# Nanobody design against a Bacteroidota translation initiation factor

The nanobody covers a surface built from two helices, a proline-rich stretch and a basic tail of its target, a translation initiation factor from Bacteroidota.

Target sequence: MKKRPPSGMGGLVYSTNRATTTASNPATLPPQQQDLRIHLDRLKGNKEVTRIVGFVGKEADLEDLGRTLKSKCGVGGNTKDGVILLQGDHRDKVLAFIEKAKRRRQTRAPTA

Starting nanobody: EVQLVESGGGLVQAGGSLRLSCVASGITLSKVMNAWYRQPPGNERDWVATIFFGSPYYADSVKGRFTVSRDNAKNTLYLQMNSLEPEDTATYYCWDLFYSIWGQGTLVTVSS

The predicted pose of the binder on its target:
Amino acid sequence: MKKRPPSGMGGLVYSTNRATTTASNPATLPPQQQDLRIHLDRLKGNKEVTRIVGFVGKEADLEDLGRTLKSKCGVGGNTKDGVILLQGDHRDKVLAFIEKAKRRRQTRAPTA
Amino acid sequence: EVQLVESGGGLVQAGGSLRLSCVASGITLSKVMNAWYRQPPGNERDWVATIFFGSPYYADSVKGRFTVSRDNAKNTLYLQMNSLEPEDTATYYCWDLFYSIWGQGTLVTVSS
Repeated sequence: MKKRPPSGMGGLVYSTNRATTTASNPATLPPQQQDLRIHLDRLKGNKEVTRIVGFVGKEADLEDLGRTLKSKCGVGGNTKDGVILLQGDHRDKVLAFIEKAKRRRQTRAPTA
Repeated sequence: EVQLVESGGGLVQAGGSLRLSCVASGITLSKVMNAWYRQPPGNERDWVATIFFGSPYYADSVKGRFTVSRDNAKNTLYLQMNSLEPEDTATYYCWDLFYSIWGQGTLVTVSS
């Protein structure tokens, strides 16, 4: 009696689902190559949410960034689907934080 | 109470090596970003190396010779400096993005 047919059936790894992207876990880009965008969303009841988009990197790093920004701004928020949300309008604080992360030099006016 | 303290500087001959340490106290080093800068005598403070979510980045003048790393268990940032040149002579400073604070510096002198 014969062995059953082996592998190859239904296990085709034509990787359109995989070869085109591993976006669920891309390598985190350096800070100068991140194109973070900061938006203010105005919601019902005079509520405002700061929305940060455009992070490219590992999900764990995005979650760490979100946690860090919540702490820096002293507010609640969440991180989901590549987006960080912060309660309130914190665009200026977030922008300053991002700009400091990209800074290459303190050469023009170093502090004493 | 919150501070960064650099150590490991000293006098070394060209071609030698040193390992700098930066110990954080009163705070936990952020996973987002820490950096090393240096201020040569009579000059401005220039960027040397950054660790960003555990990935290292370097100024062109130190690539291949310096290695930045962070040990979160010891709350310590490191700079391994190899193949030192007289132009590496400077006070080296540790920097933390979250608190925007500097250490007091550690002097590295590289003699010919």

Numbering runs sequentially along each chain, without an antibody scheme. At the start, the binder's CDR2 lies over target P30, P31 and F55 and the helix bearing D61 to K72. CDR1 and CDR3 meet that helix and the one carrying target F97, K100 and A101, while the framework runs along the tail from R103 to Q106.

All structures and binding outcomes here come from computation, not from measurement. Each candidate makes changes to the binder and is compared with the parent, the best design so far.

Candidate 1. S100D, in CDR3, is expected to enhance affinity. The serine hydrogen bonds to target K100, whereas the aspartate packs against that lysine and forms a salt bridge, a charge pairing that probably explains the gain. Binder M33 also reaches target P31. The change is kept.

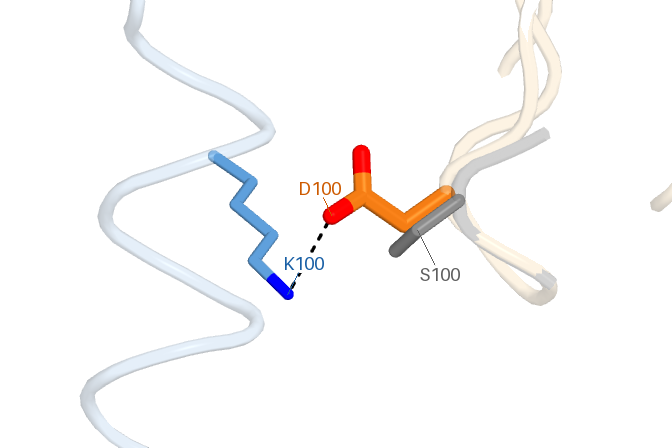
S100D beside target K100, with the old side chain gray, the new one orange and target residues blue. The close-ups each come from a single predicted structure, whose polar contacts are dashed; the description keeps to bonds found in a majority of the models.

Candidate 2. With F53W and Y57L in CDR2, predicted affinity falls sharply. The tryptophan keeps target D61 and L65 but loses F55 and D64. The leucine still touches target P30 but cannot make the tyrosine's hydrogen bond to the T28 backbone, and binder F52 leaves P30. Either change could be responsible, and neither is kept.

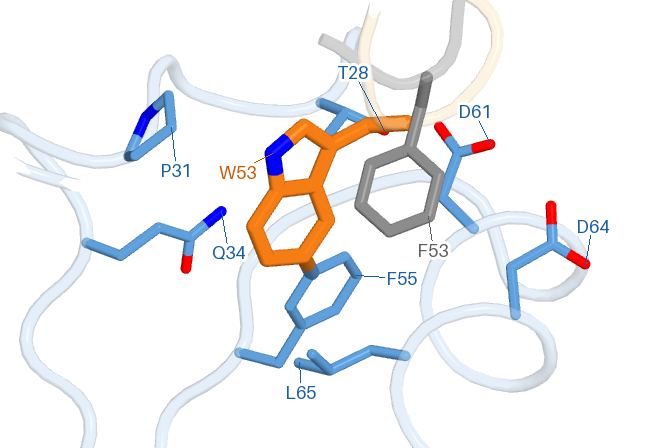
F53W among target F55, D61, D64 and L65.

Candidate 3. K31P in CDR1 and F98H in CDR3 give a better predicted binder. The lysine has no steady contact, while the proline packs on target D64. The histidine preserves the phenylalanine's packing on target T68 and K72 and its backbone hydrogen bond to K72, and its polar ring adds a hydrogen bond to S71. Nearby, binder Y57 trades its T28 bond for packing on target P31. The credit cannot be divided, and both changes carry forward.

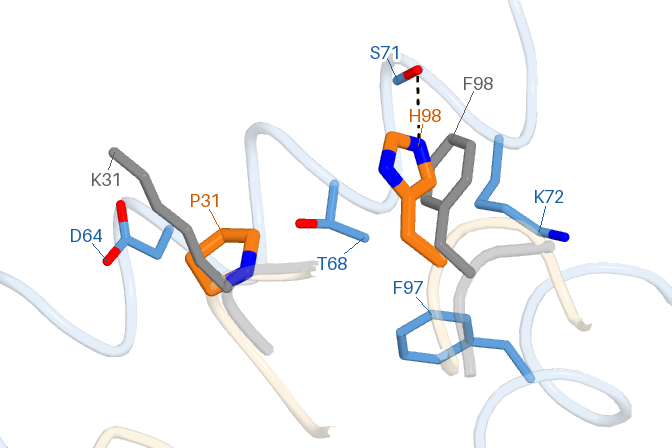
F98H and K31P near target D64, T68, S71 and K72.

Candidate 4. Y57F is expected to reduce affinity. Without the hydroxyl, the ring stays on target P30 but loses P31, and binder W102 loses target R103. The tyrosine makes no hydrogen bond to the target in this parent, so its advantage may lie in how the ring sits. The parent stands.

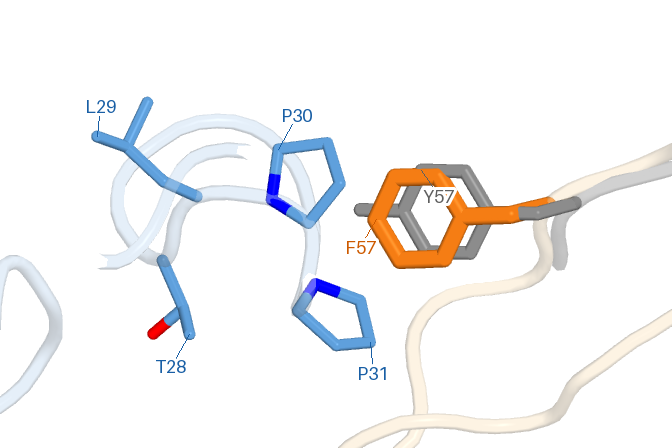
Y57F beside target T28, L29, P30 and P31.

Candidate 5. Combining Y57F with L97F in CDR3 makes a much poorer predicted binder. The pose shifts, moving position 57 from target P30 and P31 to L29 and P30. The new ring at 97 keeps the leucine's partners and gains a backbone hydrogen bond to target K100, but binder P31 loses D64 and binder V32 loses L65. The fall exceeds that of Y57F alone, suggesting that the bulkier residue at 97 fits badly. Both are dropped.

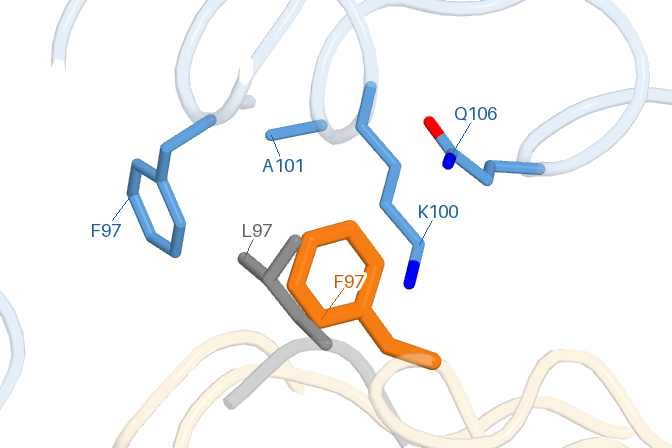
L97F against target F97, K100, A101 and Q106.

Candidate 6. Predicted affinity is far lower with L97D. The leucine rests on target F97, K100 and A101, whereas the aspartate variant cannot be placed reliably on the target. A short, charged side chain probably suits this largely nonpolar patch poorly, despite the nearby lysine. Leucine stays.

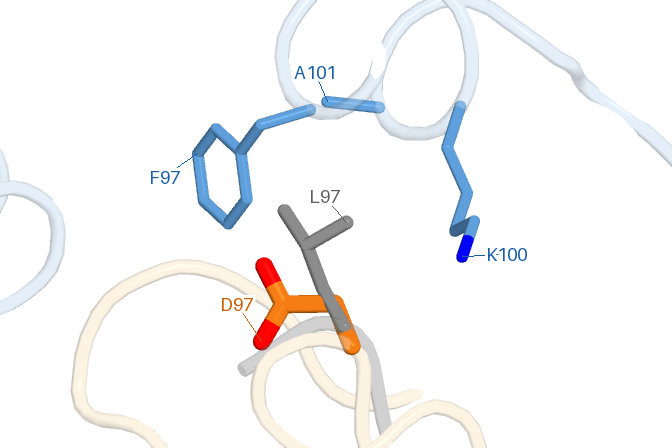
L97D with target F97, K100 and A101.

Candidate 7. With S30G and N34Q in CDR1, predicted affinity rises. Neither position holds a steady target contact before or after, so the contacts do not explain the result. An effect on loop shape is possible. This candidate becomes the parent.

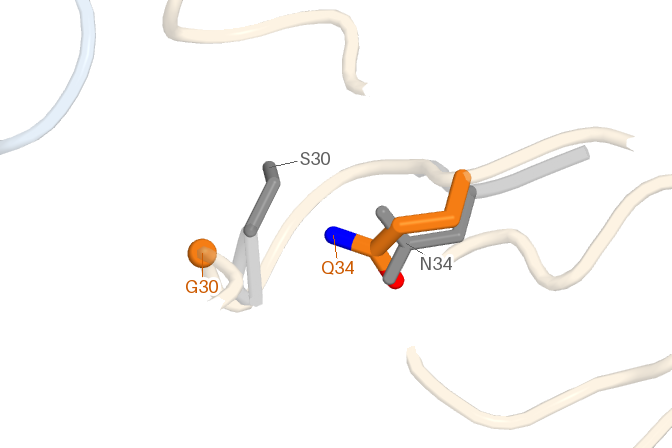
S30G and N34Q, with no target residue close enough to be drawn.

Candidate 8. W95Y, in CDR3, is expected to reduce affinity greatly. The tryptophan packs on target K100 and R103, but the tyrosine only grazes K100. Binder Y37 also loses a hydrogen bond to R103, and binder E44 its salt bridge to R105. The broader indole may be needed to support these long basic side chains, and it is retained.

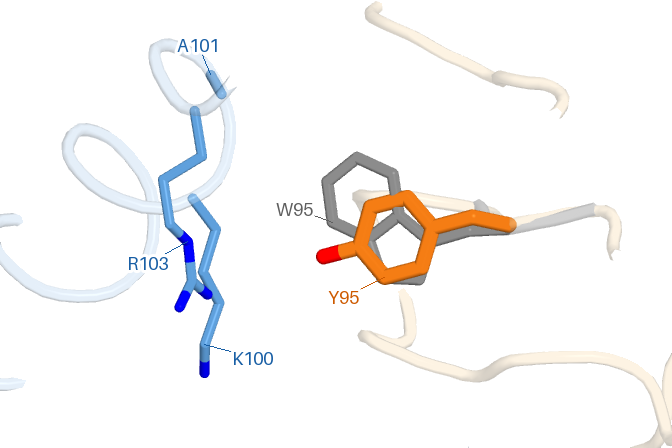
W95Y near target K100, A101 and R103.

Candidate 9. P31S and V32N in CDR1 lower predicted affinity steeply. In the parent, the proline packs on target D64 and the valine on L65 and T68. The serine merely brushes D64 and T68, the asparagine only T68, and binder F53 loses target F55. Polar replacements seem to loosen the packing on this helix, though their effects are not separated. Neither is kept.

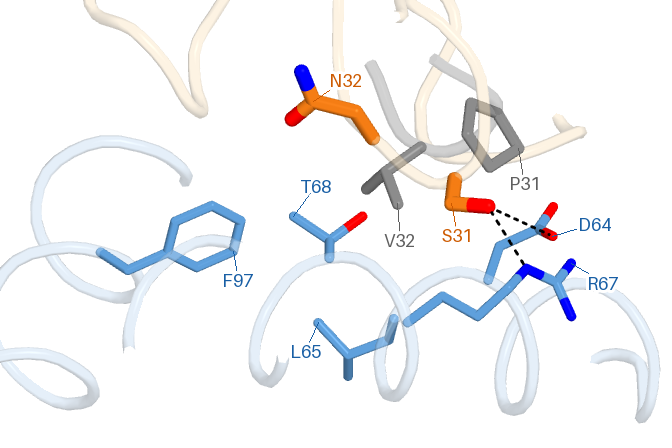
V32N and P31S along target D64, L65 and T68.

Candidate 10. H98Q leaves predicted affinity about the same. The glutamine keeps the packing on target T68 and the backbone hydrogen bond to K72, but lacks the histidine's bond to S71. That bond therefore appears dispensable. The parent keeps histidine.

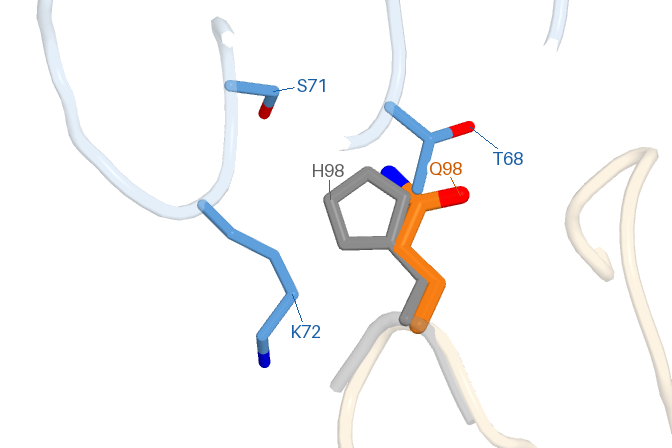
H98Q beside target T68, S71 and K72.

Candidate 11. V32S, together with F52M in CDR2, yields a far poorer predicted binder. No dependable pose emerges. The changes remove the valine that packs on target L65 and T68 and the ring that lies on target P30 and P31. Either loss could matter, and the parent is unchanged.

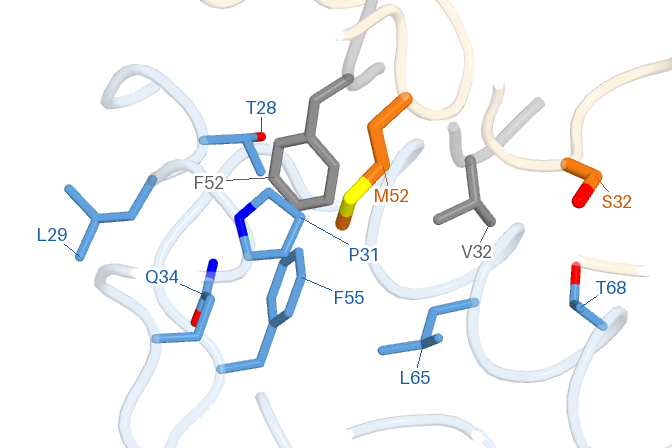
F52M and V32S near target P31, F55, L65 and T68.

Candidate 12. Predicted affinity drops heavily with F52M and L97E, and the binder's placement is uncertain. Methionine replaces the ring on the target's prolines, while glutamate puts a charge where leucine meets target F97 and A101. L97D suggests that an acid here could be enough, so the methionine's share is unknown. Both are discarded.

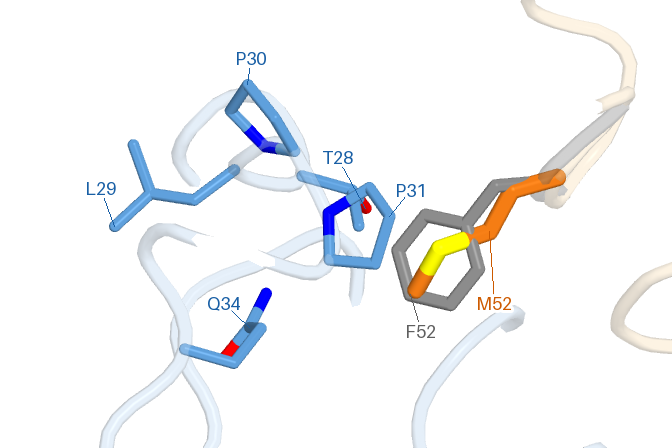
F52M, laid onto the parent's pose, near target P30, P31 and Q34.

Candidate 13. F53M and D100L are expected to reduce affinity severely. The model finds no convincing pose. The phenylalanine's packing on target F55, D61 and L65 is entrusted to a flexible chain, and leucine cannot form the salt bridge with target K100. Both may contribute, and neither carries forward.

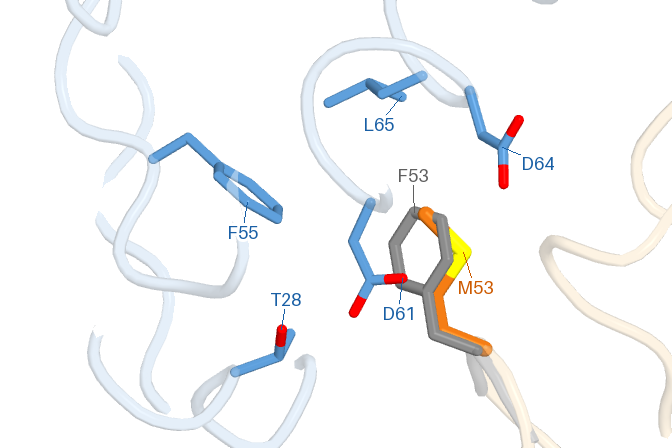
F53M, laid onto the parent's pose, among target F55, D61 and L65.

Candidate 14. With D100N alone, predicted affinity is much lower. The asparagine still packs on target K100, but the salt bridge is gone, and binder Y37, W95 and W102 lose contacts with target R103. Since the two side chains are nearly the same size, the negative charge appears to be what counts. Aspartate stays.

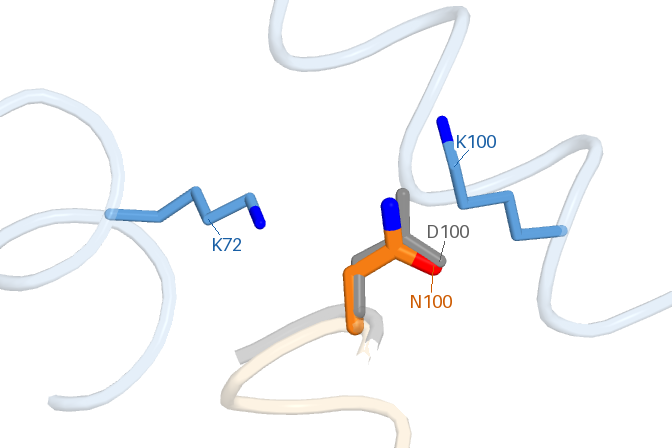
D100N with target K72 and K100.

Candidate 15. M33F in CDR1 and D100Y make a much poorer predicted binder. It adopts a different pose. Position 33 leaves target P31 and A101 for L43, and the tyrosine abandons target K100 for P5, P6, M9, R51 and a hydrogen bond to D41. These contacts evidently do not make up for the original site, and the parent stands.

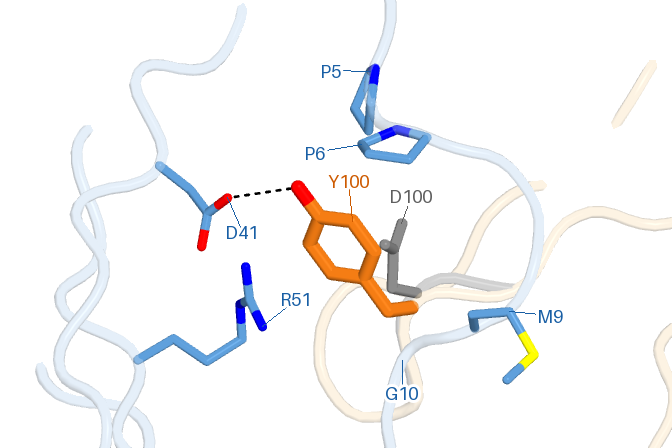
D100Y near target P5, P6, M9, D41 and R51, with the old binder laid onto the new pose.

Candidate 16. Predicted affinity falls a long way with V32I and L97R, and no pose is trustworthy. Isoleucine adds bulk where valine meets target L65 and T68, and arginine brings a positive charge to the leucine's place beside target K100. The arginine is the likelier cause, given the other results at 97, but it is not isolated. Neither is kept.

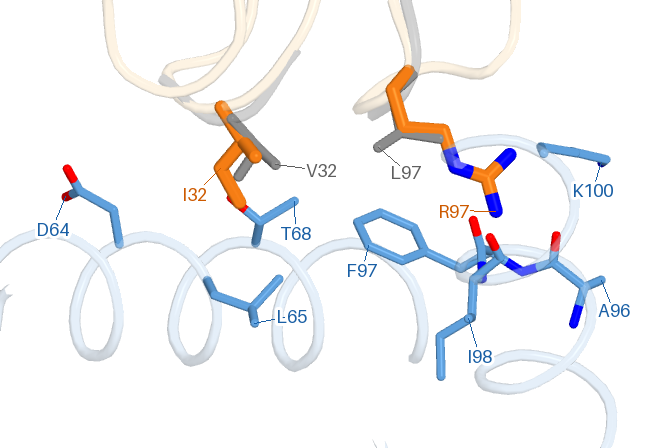
L97R and V32I, laid onto the parent's pose, near target L65, T68, F97 and K100.

Candidate 17. F52N and H98T are expected to reduce affinity substantially. The binder has no well-defined position on the target. Asparagine removes the aromatic face from target P30 and P31, while threonine shortens the side chain that meets target T68 and S71. The tolerance of glutamine at 98 hints that 52 matters more, without settling it. Both are dropped.

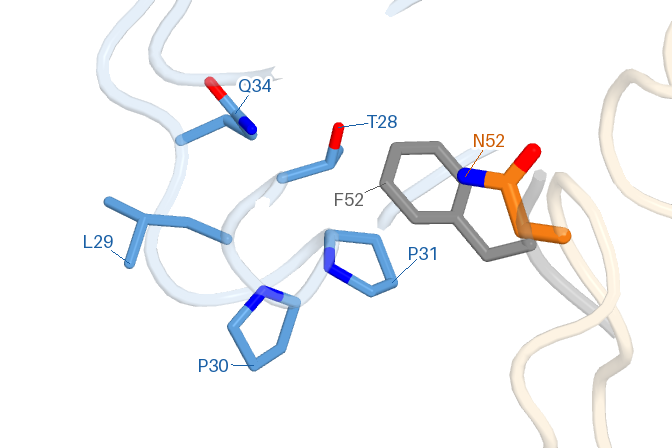
F52N, laid onto the parent's pose, near target P30, P31 and Q34.

The best design is candidate 7, which carries S30G, K31P, N34Q, F98H and S100D. Its predicted affinity is far higher than that of the starting nanobody, and its interface is modelled with confidence.

Final nanobody: EVQLVESGGGLVQAGGSLRLSCVASGITLGPVMQAWYRQPPGNERDWVATIFFGSPYYADSVKGRFTVSRDNAKNTLYLQMNSLEPEDTATYYCWDLHYDIWGQGTLVTVSS

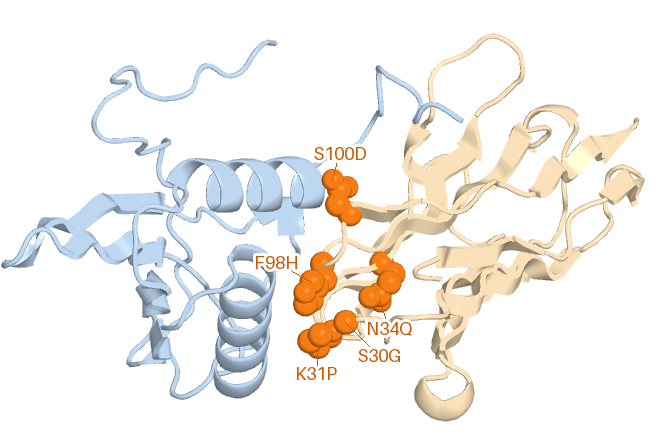
The final complex, with the target pale blue, the binder pale orange and side chains that differ from the start as orange spheres.

On this target, the predictions favor an aspartate at binder position 100 to pair with target K100, leucine at 97 on target F97 and A101, and tryptophan at 95 against target K100 and R103. Tyrosine is preferred at 57, over the target's prolines. Binder F52 on those prolines, F53 near target F55 and L65, and compact nonpolar residues at 31 and 32 also look worth keeping, though they are only tested in paired changes. Position 98 accepts histidine or glutamine. The framework holds the basic tail through Y37, W102, the backbone of R45 and W47, and salt bridges from E44 and D46 to target R105.

The predictions argue against removing the charge at binder position 100, placing charge or extra bulk at 97, shrinking the ring at 95, and making 31 and 32 polar together.